The target is a DUF6966 domain-containing protein from Micromonospora.

Target sequence: MVEVPQSRIDWNLRRFRSALVELRELLRRHDNEHWAQWADRALTRLDAGDAAGLDYWLDAYGGMGSINDLSINWSGSLSPDREQAVYERIEELRGLCYSLAAQLKVDIQESRQQ

Starting binder, a nanobody numbered sequentially along its chain: QVQLVESGGGLVQPGGSLRLSCAASGFIILLVTVGWFRQDPGKEREFVAALRGSSGDTAYADSVKGRFTISRDNAKNTLYLQMNNPKPEDTAVYYCARGKGGTLYASAEDVAYWGQGTQVTVSS

Co-folded model of the target and the binder:
Amino acid sequence: MVEVPQSRIDWNLRRFRSALVELRELLRRHDNEHWAQWADRALTRLDAGDAAGLDYWLDAYGGMGSINDLSINWSGSLSPDREQAVYERIEELRGLCYSLAAQLKVDIQESRQQ
Amino acid sequence: QVQLVESGGGLVQPGGSLRLSCAASGFIILLVTVGWFRQDPGKEREFVAALRGSSGDTAYADSVKGRFTISRDNAKNTLYLQMNNPKPEDTAVYYCARGKGGTLYASAEDVAYWGQGTQVTVSS
Repeated sequence: MVEVPQSRIDWNLRRFRSALVELRELLRRHDNEHWAQWADRALTRLDAGDAAGLDYWLDAYGGMGSINDLSINWSGSLSPDREQAVYERIEELRGLCYSLAAQLKVDIQESRQQ
Repeated sequence: QVQLVESGGGLVQPGGSLRLSCAASGFIILLVTVGWFRQDPGKEREFVAALRGSSGDTAYADSVKGRFTISRDNAKNTLYLQMNNPKPEDTAVYYCARGKGGTLYASAEDVAYWGQGTQVTVSS
């Protein structure tokens, strides 16, 4: 079998960016501009080569008032089933973006210490 | 503040070797694409080599393939160009460059930041 060389950092960086872009767009589409802008600022820093973009994103998580308290003000244009599906996707992306950012932070730190 | 500081330029004989360095600050090479361009007086900057920091994937201009090697040191946040078997036509000012994004590229239009340049002269 031919081996396919892969960097864990490169793979997870692509996954994180993709997931965070999707989360940003869902948040913006559903009128949560606060967290959409937070995601955008994190992406901008990361695209500029600033690993502090990962720290900035992770700072969104915590207790009261954080992204863990996220709520959506529905416009009423969607059925309850579609609202639930959107909410579930947002929750999935929120968890994925946390896990990927946390792993990337560790992996980048280790790569720079070698 | 983004800075790219080249060093290691100078006079080299044909068939010799020279190693250029580019110390980067204000960003992490690991997260972006970086590379080398060169310029003769009166000409446009010419692509030499690029490296995607996260994957280590490289691209080279046909004129330098097999002779030049781009590499980096993540701990020092430094980019290198190893120039083996240089020829008189390699004489130029060499510029370190950082791309606008993370995609591997070969065009000056995709460069967001330039270093000040270092002169390489290959004696004839």

All structures and binding effects here are model predictions, so experiments might show something different.

Is the nanobody's binding to the target lower or higher after Ile28Asn, a swap in its CDR1 loop?

Result: Much lower, by prediction. Binder Ile28 rests against target Arg112 and makes a backbone-to-backbone hydrogen bond with target Gly49. With asparagine, the nanobody has no reliable placement. Asparagine has the same backbone groups, so the likely cost is the loss of a nonpolar side chain. The starting sequence remains the working design.

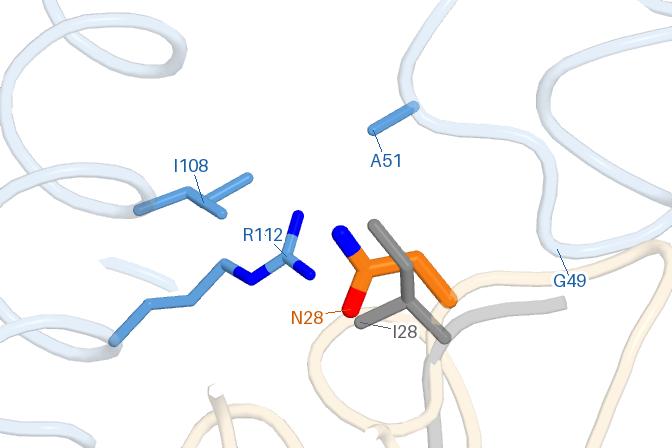
Ile28Asn, with the old side chain in gray, the new one in orange, and target Gly49, Ala51, Ile108 and Arg112 in blue. Throughout, dashed lines are the polar contacts of just the one model drawn; the discussion ignores those that don't recur across predictions.

Would Ser54Tyr, in the binder's CDR2, be a gain or a loss for binding?

Result: A large predicted loss. Binder Ser54 sits against target Asp10 and hydrogen-bonds to it, whereas the variant finds no convincing bound position. Tyrosine also has a hydroxyl, but its ring probably carries that group too far out to do the same job. Serine stays.

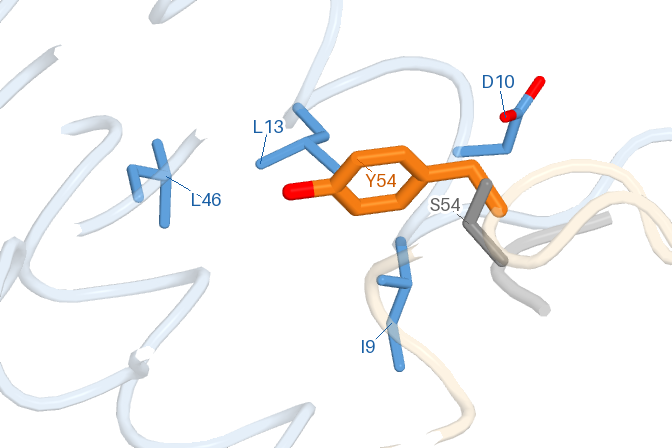
Ser54Tyr laid onto the working design's pose, beside target Ile9, Asp10, Leu13 and Leu46.

Is Leu30Phe, in CDR1, likely to hurt the interaction with the target?

Result: Yes, it is predicted to hurt badly. Binder Leu30 makes a hydrophobic contact with target Ile108, and with phenylalanine the complex becomes uncertain. Both side chains are nonpolar, which suggests that shape matters here as well as greasiness. The swap is dropped.

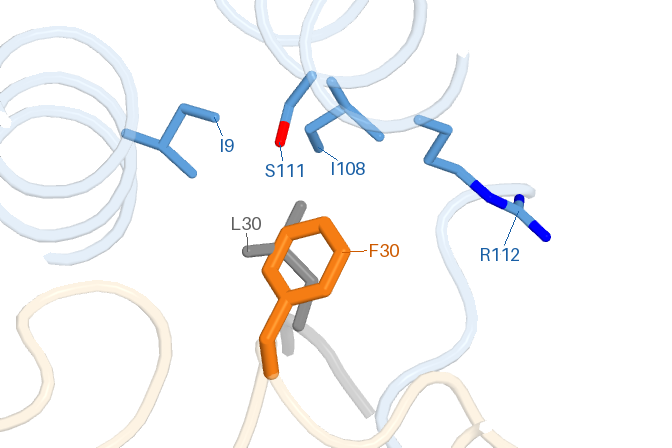
Leu30Phe with target Ile9, Ile108, Ser111 and Arg112.

Would you expect Leu30Ile to loosen the binder's hold on the target?

Result: Yes, the modelled hold loosens greatly. Leucine's contact with target Ile108 gives way to no dependable arrangement. Isoleucine is the same size but branches closer to the backbone, so the fit seems to depend on leucine's particular shape. The working design keeps Leu30.

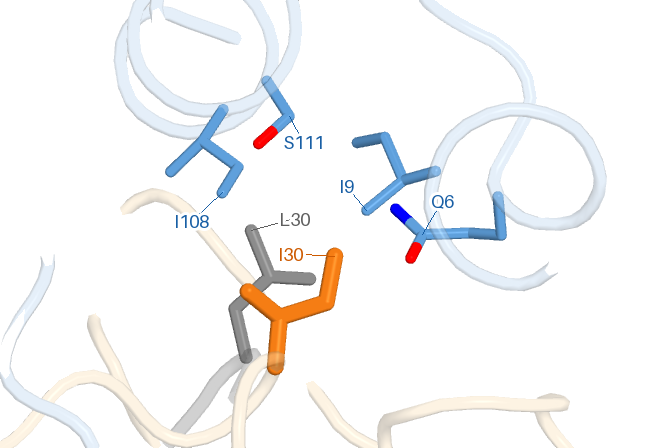
Leu30Ile with target Gln6, Ile9, Ile108 and Ser111.

True or false: does Arg52Ile/Ser54Asp, in CDR2, strengthen binding?

Result: False; predicted binding gets far weaker. Binder Arg52 lies near the similarly charged target Arg14, so removing it might look helpful. However, aspartate at binder position 54 would put a negative charge beside target Asp10, where serine offers a hydrogen bond. The variant cannot be placed with confidence, and either swap could be responsible. Neither is kept.

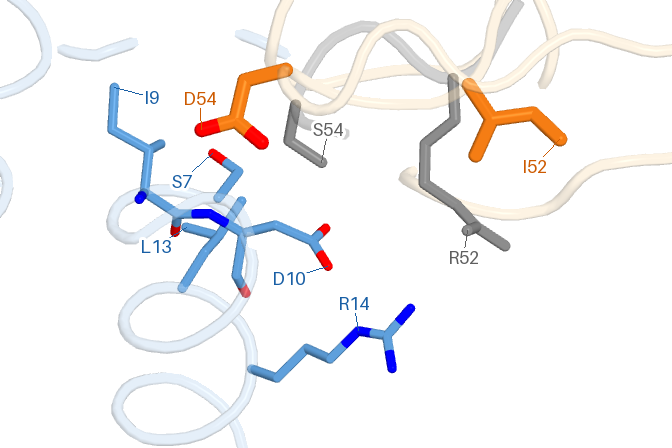
Arg52Ile/Ser54Asp overlaid on the working design's pose, with target Asp10, Leu13 and Arg14.

Is binding lower or higher after Ser54Asp/Ser55Tyr, both in CDR2?

Result: It is computed to be much lower. Both binder serines nestle against target Asp10, and replacing them leaves no clear binding mode. Repulsion from the aspartate and crowding from the tyrosine are both plausible, though this trial cannot separate them. Both serines remain.

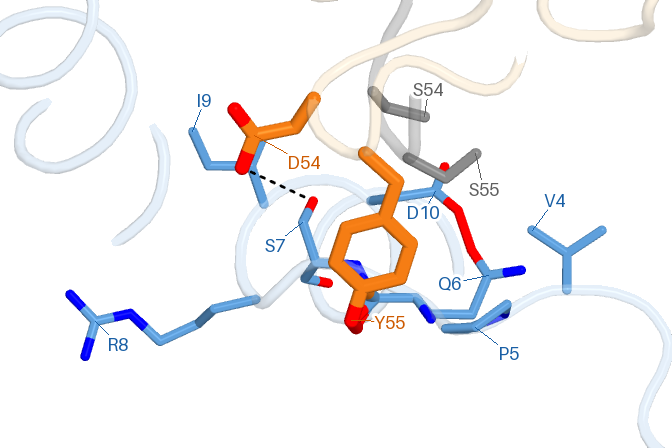
Ser54Asp/Ser55Tyr beside the target stretch from Val4 to Asp10.

Would Arg52His, in CDR2, be a gain or a loss for binding?

Result: A heavy loss in the prediction. Binder Arg52 is notable only for its closeness to target Arg14, and a mostly neutral histidine should ease that repulsion. Yet the variant has no settled position on the target. The contacts do not explain this, and arginine is retained.

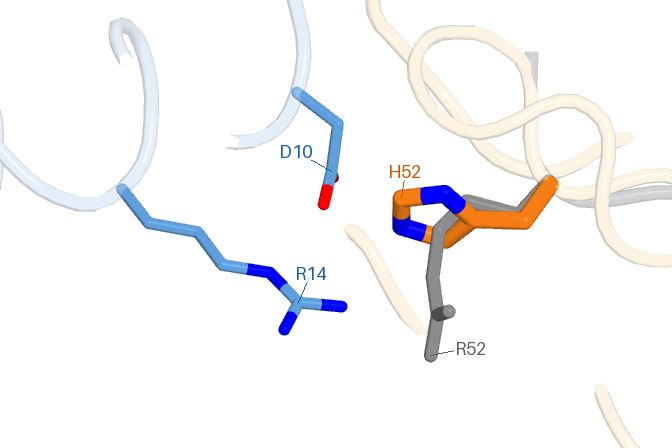
Arg52His with target Asp10 and Arg14.

Is Ile28Gln, in CDR1, likely to hurt the interaction?

Result: Yes, the expected damage is severe. Isoleucine meets target Gly49 and Arg112, while glutamine yields no trustworthy complex. Glutamine is longer than asparagine and fares poorly too, suggesting that this position needs nonpolar surface, perhaps to lie along the carbon stem of that arginine. The working design is unchanged.

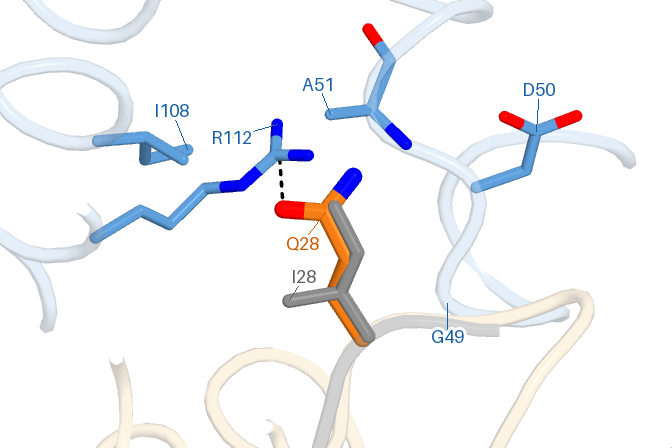
Ile28Gln with target Gly49, Asp50, Ala51, Ile108 and Arg112.

Would you expect Ile28Leu to loosen the binder's hold?

Result: No, the predicted hold tightens. Like isoleucine, binder Leu28 forms the backbone hydrogen bond with target Gly49 and leans on target Arg112. The partners are the same, so they do not account for the gain, although leucine's branching may allow a more comfortable nonpolar fit. Ile28Leu joins the working design.

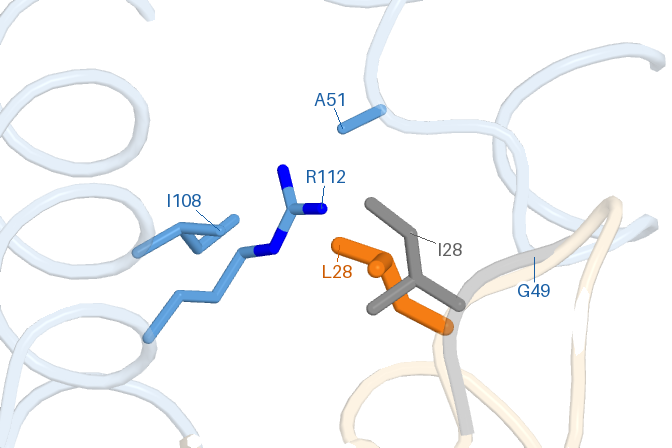
Ile28Leu with target Gly49, Ala51, Ile108 and Arg112.

True or false: does Leu30Val/Arg52Gly, spanning CDR1 and CDR2, strengthen binding?

Result: False; computed binding falls sharply. In the working design, Leu30 touches target Ile9 and Ile108, and binder Arg52 remains near target Arg14. The variant's placement is unresolved. Valine may be too short to reach the isoleucines, and glycine may make CDR2 floppier, but neither effect is isolated. Both swaps are discarded.

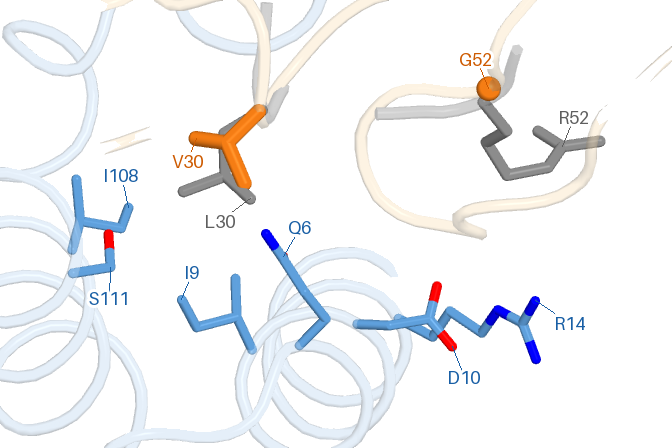
Leu30Val/Arg52Gly with target Ile9, Asp10, Arg14 and Ile108.

Is binding lower or higher after Phe27Tyr/Leu30Tyr, both in CDR1?

Result: Far lower, as modelled. Binder Phe27 lies against target Gly49, and binder Leu30 against target Ile9 and Ile108. With the tyrosines, no credible interface emerges. The earlier single swaps suggest that replacing Leu30 could be enough to cause this, so the effect of a hydroxyl at binder position 27 remains unknown. The pair is set aside.

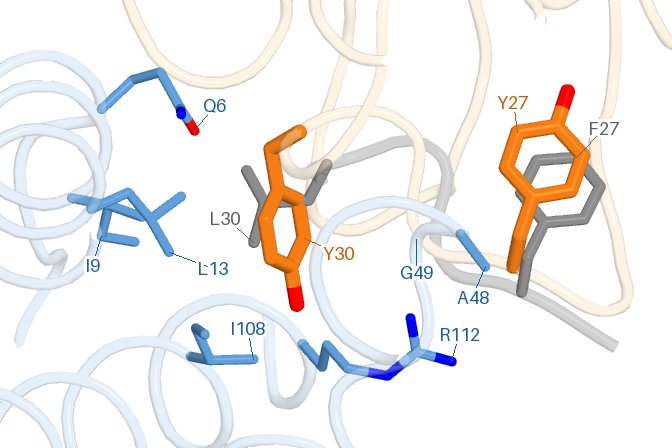
Phe27Tyr/Leu30Tyr with target Ile9, Ala48, Gly49 and Ile108.

Would Ala106Pro/Ser107Gly, in the binder's CDR3, be a gain or a loss for binding?

Result: A predicted gain. Neither position touches the target consistently, before or after, so direct contacts offer no explanation. Proline restricts the backbone while glycine permits unusual turns, and together they may favor a useful loop shape. Both enter the working design alongside Leu28, with their separate contributions unknown.

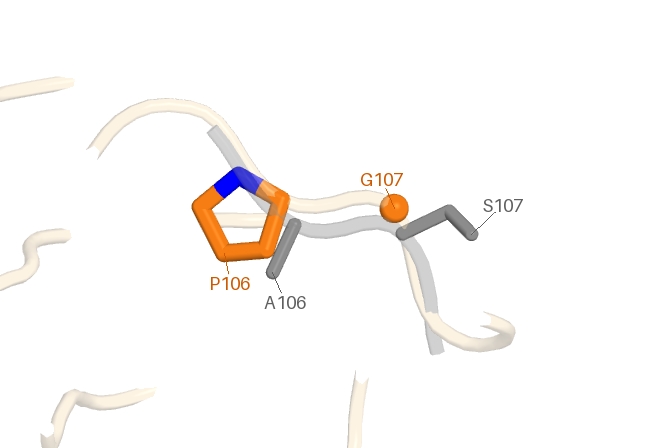
Ala106Pro/Ser107Gly, with no target residue close enough to draw.

Is Leu31Phe/Ser54Glu, spanning CDR1 and CDR2, likely to hurt the interaction?

Result: Yes, predicted binding suffers greatly. Binder Leu31 fits against target Leu13, Gly49 and Ala51. Binder Ser54 hydrogen-bonds to target Asp10 and, in this working design, through its backbone to target Gln6. The variant has no reliable bound arrangement. A ring might crowd the leucine's patch, glutamate might repel the aspartate, or both. Neither swap is carried forward.

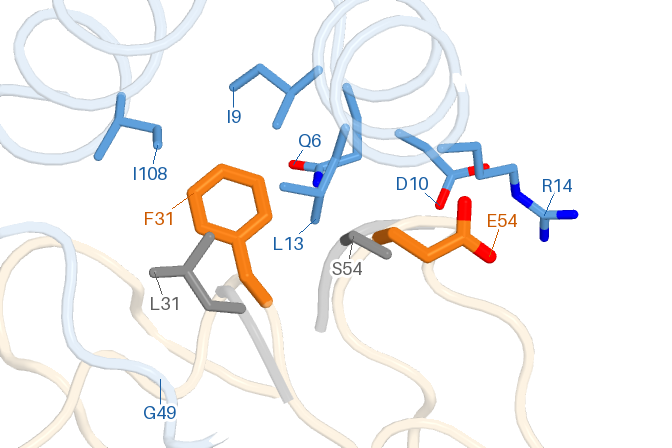
Leu31Phe/Ser54Glu laid onto the working design's pose, with target Gln6, Asp10, Leu13 and Gly49.

Would you expect Ser54Arg/Arg98Lys, in CDR2 and CDR3, to loosen the binder's hold?

Result: Yes, the computed hold becomes much looser. Binder Arg54 touches target Asp10 and Leu13 but lacks serine's hydrogen bond to the aspartate, despite its complementary charge. Binder Lys98 keeps arginine's hydrogen bond to the backbone of target Ala48 but loses the packing against that residue. Elsewhere, binder Arg72 meets target Gln6, and binder Arg52 is no longer close to target Arg14. The lost interactions seem to outweigh these changes, though the blame cannot be divided between the swaps. Both are dropped.

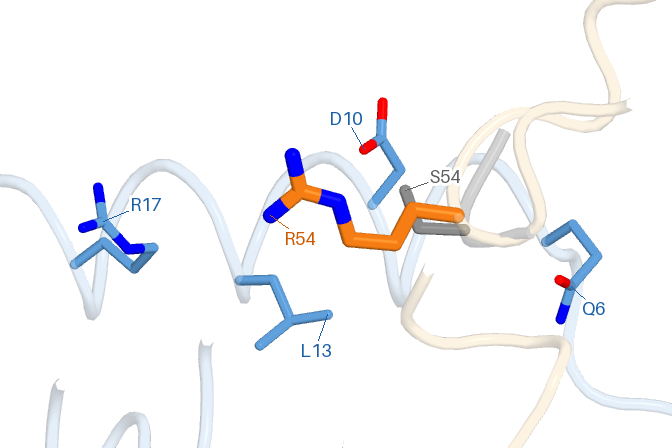
Ser54Arg with target Gln6, Asp10, Leu13 and Arg17.

True or false: does Thr33Val/Gly99Ile, in CDR1 and CDR3, strengthen binding?

Result: True, predicted binding improves. Neither the old residues nor the new ones make lasting contact with the target, so the cause is unclear. Both swaps add nonpolar character, which might improve packing within the nanobody and steady its loops. The pair is added to the working design.

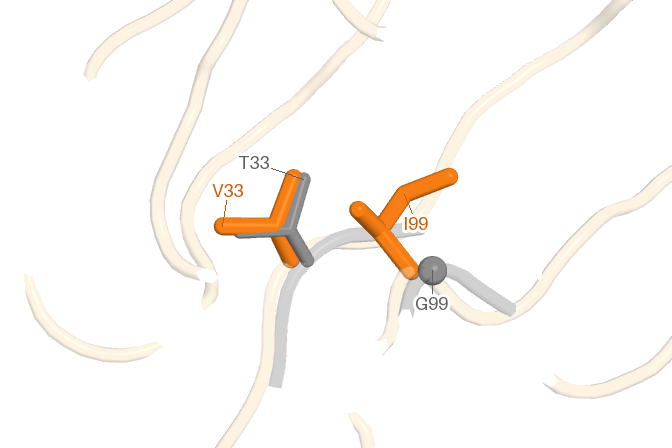
Thr33Val/Gly99Ile, with no target residue near enough to show.

Is binding lower or higher after Ser54Ile, in CDR2?

Result: Much lower, according to the prediction. Serine's hydrogen bond to target Asp10 needs a donor that isoleucine's side chain lacks, and the variant has no well-defined place on the target. Together with Ser54Tyr, this suggests that the site favors a small polar residue. The binder keeps Ser54.

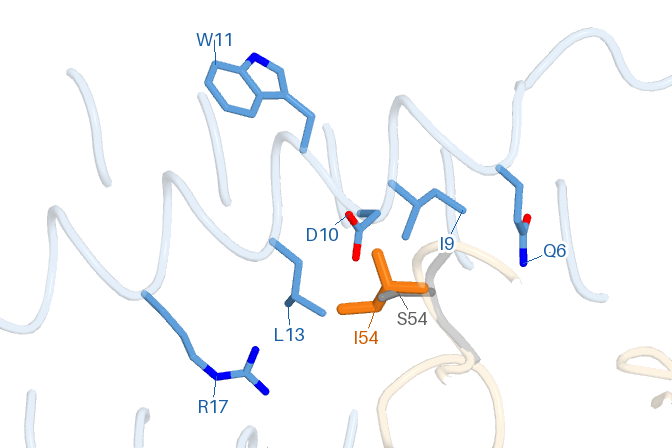
Ser54Ile overlaid on the working design's pose, with target Gln6, Ile9, Asp10 and Leu13.

Would Leu30Phe/Leu31Tyr, both in CDR1, be a gain or a loss for binding?

Result: A large modelled loss. Binder Leu30 contacts target Ile108, while binder Leu31 contacts target Leu13, Gly49 and Ala51. With rings at both positions, the docking becomes uncertain. Leu30Phe was already damaging alone, so this says little about Leu31Tyr itself. Both leucines stay.

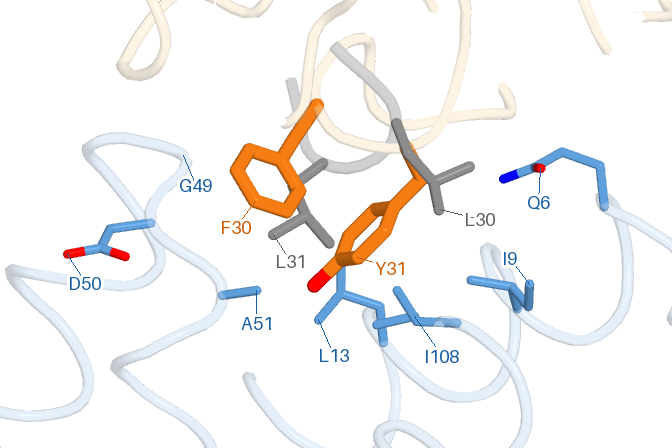
Leu30Phe/Leu31Tyr with target Ile9, Leu13, Gly49, Ala51 and Ile108.

Is Ser54Thr/Ser55Thr, in CDR2, likely to hurt the interaction?

Result: Yes, it is predicted to hurt, though less than the other losses so far. Like the serines, both threonines sit against target Asp10, and binder Thr54 preserves the hydrogen bond. Meanwhile, binder Leu30 gains contact with target Ile9, and binder Leu31 loses contact with target Leu13. The added methyl groups may shift how the nanobody sits. The serines are retained.

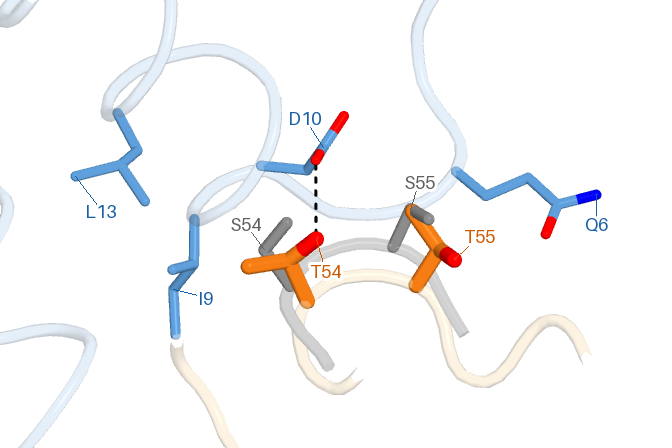
Ser54Thr/Ser55Thr with target Gln6, Ile9, Asp10 and Leu13.

Would you expect Leu28Phe/Arg98Met, in CDR1 and CDR3, to loosen the binder's hold?

Result: Yes, the predicted hold weakens greatly. Binder Phe28 keeps leucine's contacts with target Gly49 and Arg112 and also reaches target Ala51. Binder Met98 still touches target Ala48 but cannot donate arginine's hydrogen bond to its backbone. A hydrogen bond between the binder's framework Asn74 and target Ser111 also disappears. These polar losses may outweigh the extra packing, although neither swap is tested alone. Neither is adopted.

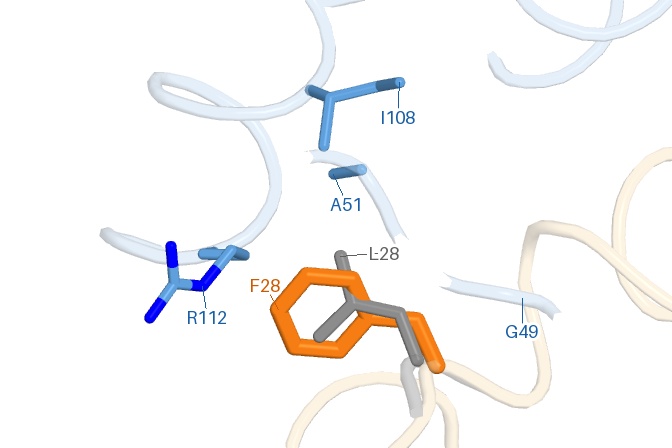
Leu28Phe with target Gly49, Ala51, Ile108 and Arg112.

The best design overall carries Ile28Leu/Thr33Val/Gly99Ile/Ala106Pro/Ser107Gly. It is predicted to bind far better than the starting nanobody, with a confidently modelled interface.

Final sequence: QVQLVESGGGLVQPGGSLRLSCAASGFLILLVVVGWFRQDPGKEREFVAALRGSSGDTAYADSVKGRFTISRDNAKNTLYLQMNNPKPEDTAVYYCARIKGGTLYPGAEDVAYWGQGTQVTVSS

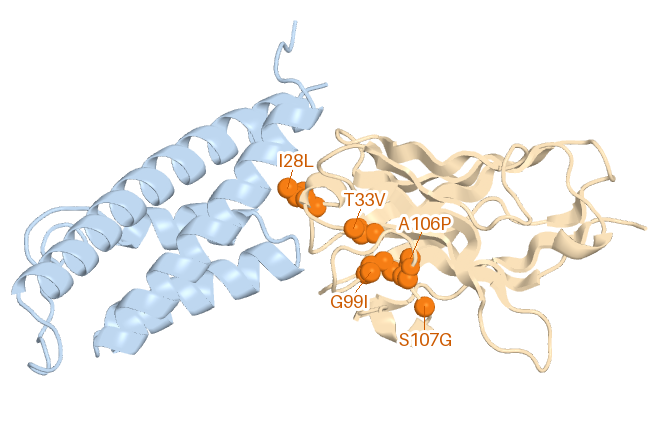
The whole final complex, with the target in pale blue, the binder in pale orange and the side chains that differ from the start as orange spheres.

Against this mostly helical site, the predictions favor a nonpolar CDR1 of closely matched shape. Binder Phe27 covers target Gly49, and binder Leu28 bonds to that glycine's backbone while resting on target Arg112. Binder Leu30 meets target Ile108, and binder Leu31 lies against target Leu13, Gly49 and Ala51. Leucine is the preferred residue among those tried at binder positions 28, 30 and 31, although position 31 is changed only in pairs.

Around this patch, the predictions favor keeping the hydrogen bonds. Small serines at binder positions 54 and 55 suit target Asp10, with Ser54 supplying the bond. Binder Arg98 both bonds to and presses against target Ala48, the backbone of binder Gly53 bonds to target Gln6, and binder Asn74 to target Ser111. Binder Arg52 is worth keeping despite its positive neighbor. Away from direct contact, the binder pairs Val33/Ile99 and Pro106/Gly107 are favored, possibly because they support the loops.

On the binder, the predictions argue against polar amides at position 28, rings or branching near the backbone at position 30, and bulky or nonpolar residues at position 54. On the less certain evidence of paired swaps, they also discourage a charge at position 54, larger side chains at positions 31 and 55, and replacing Arg98.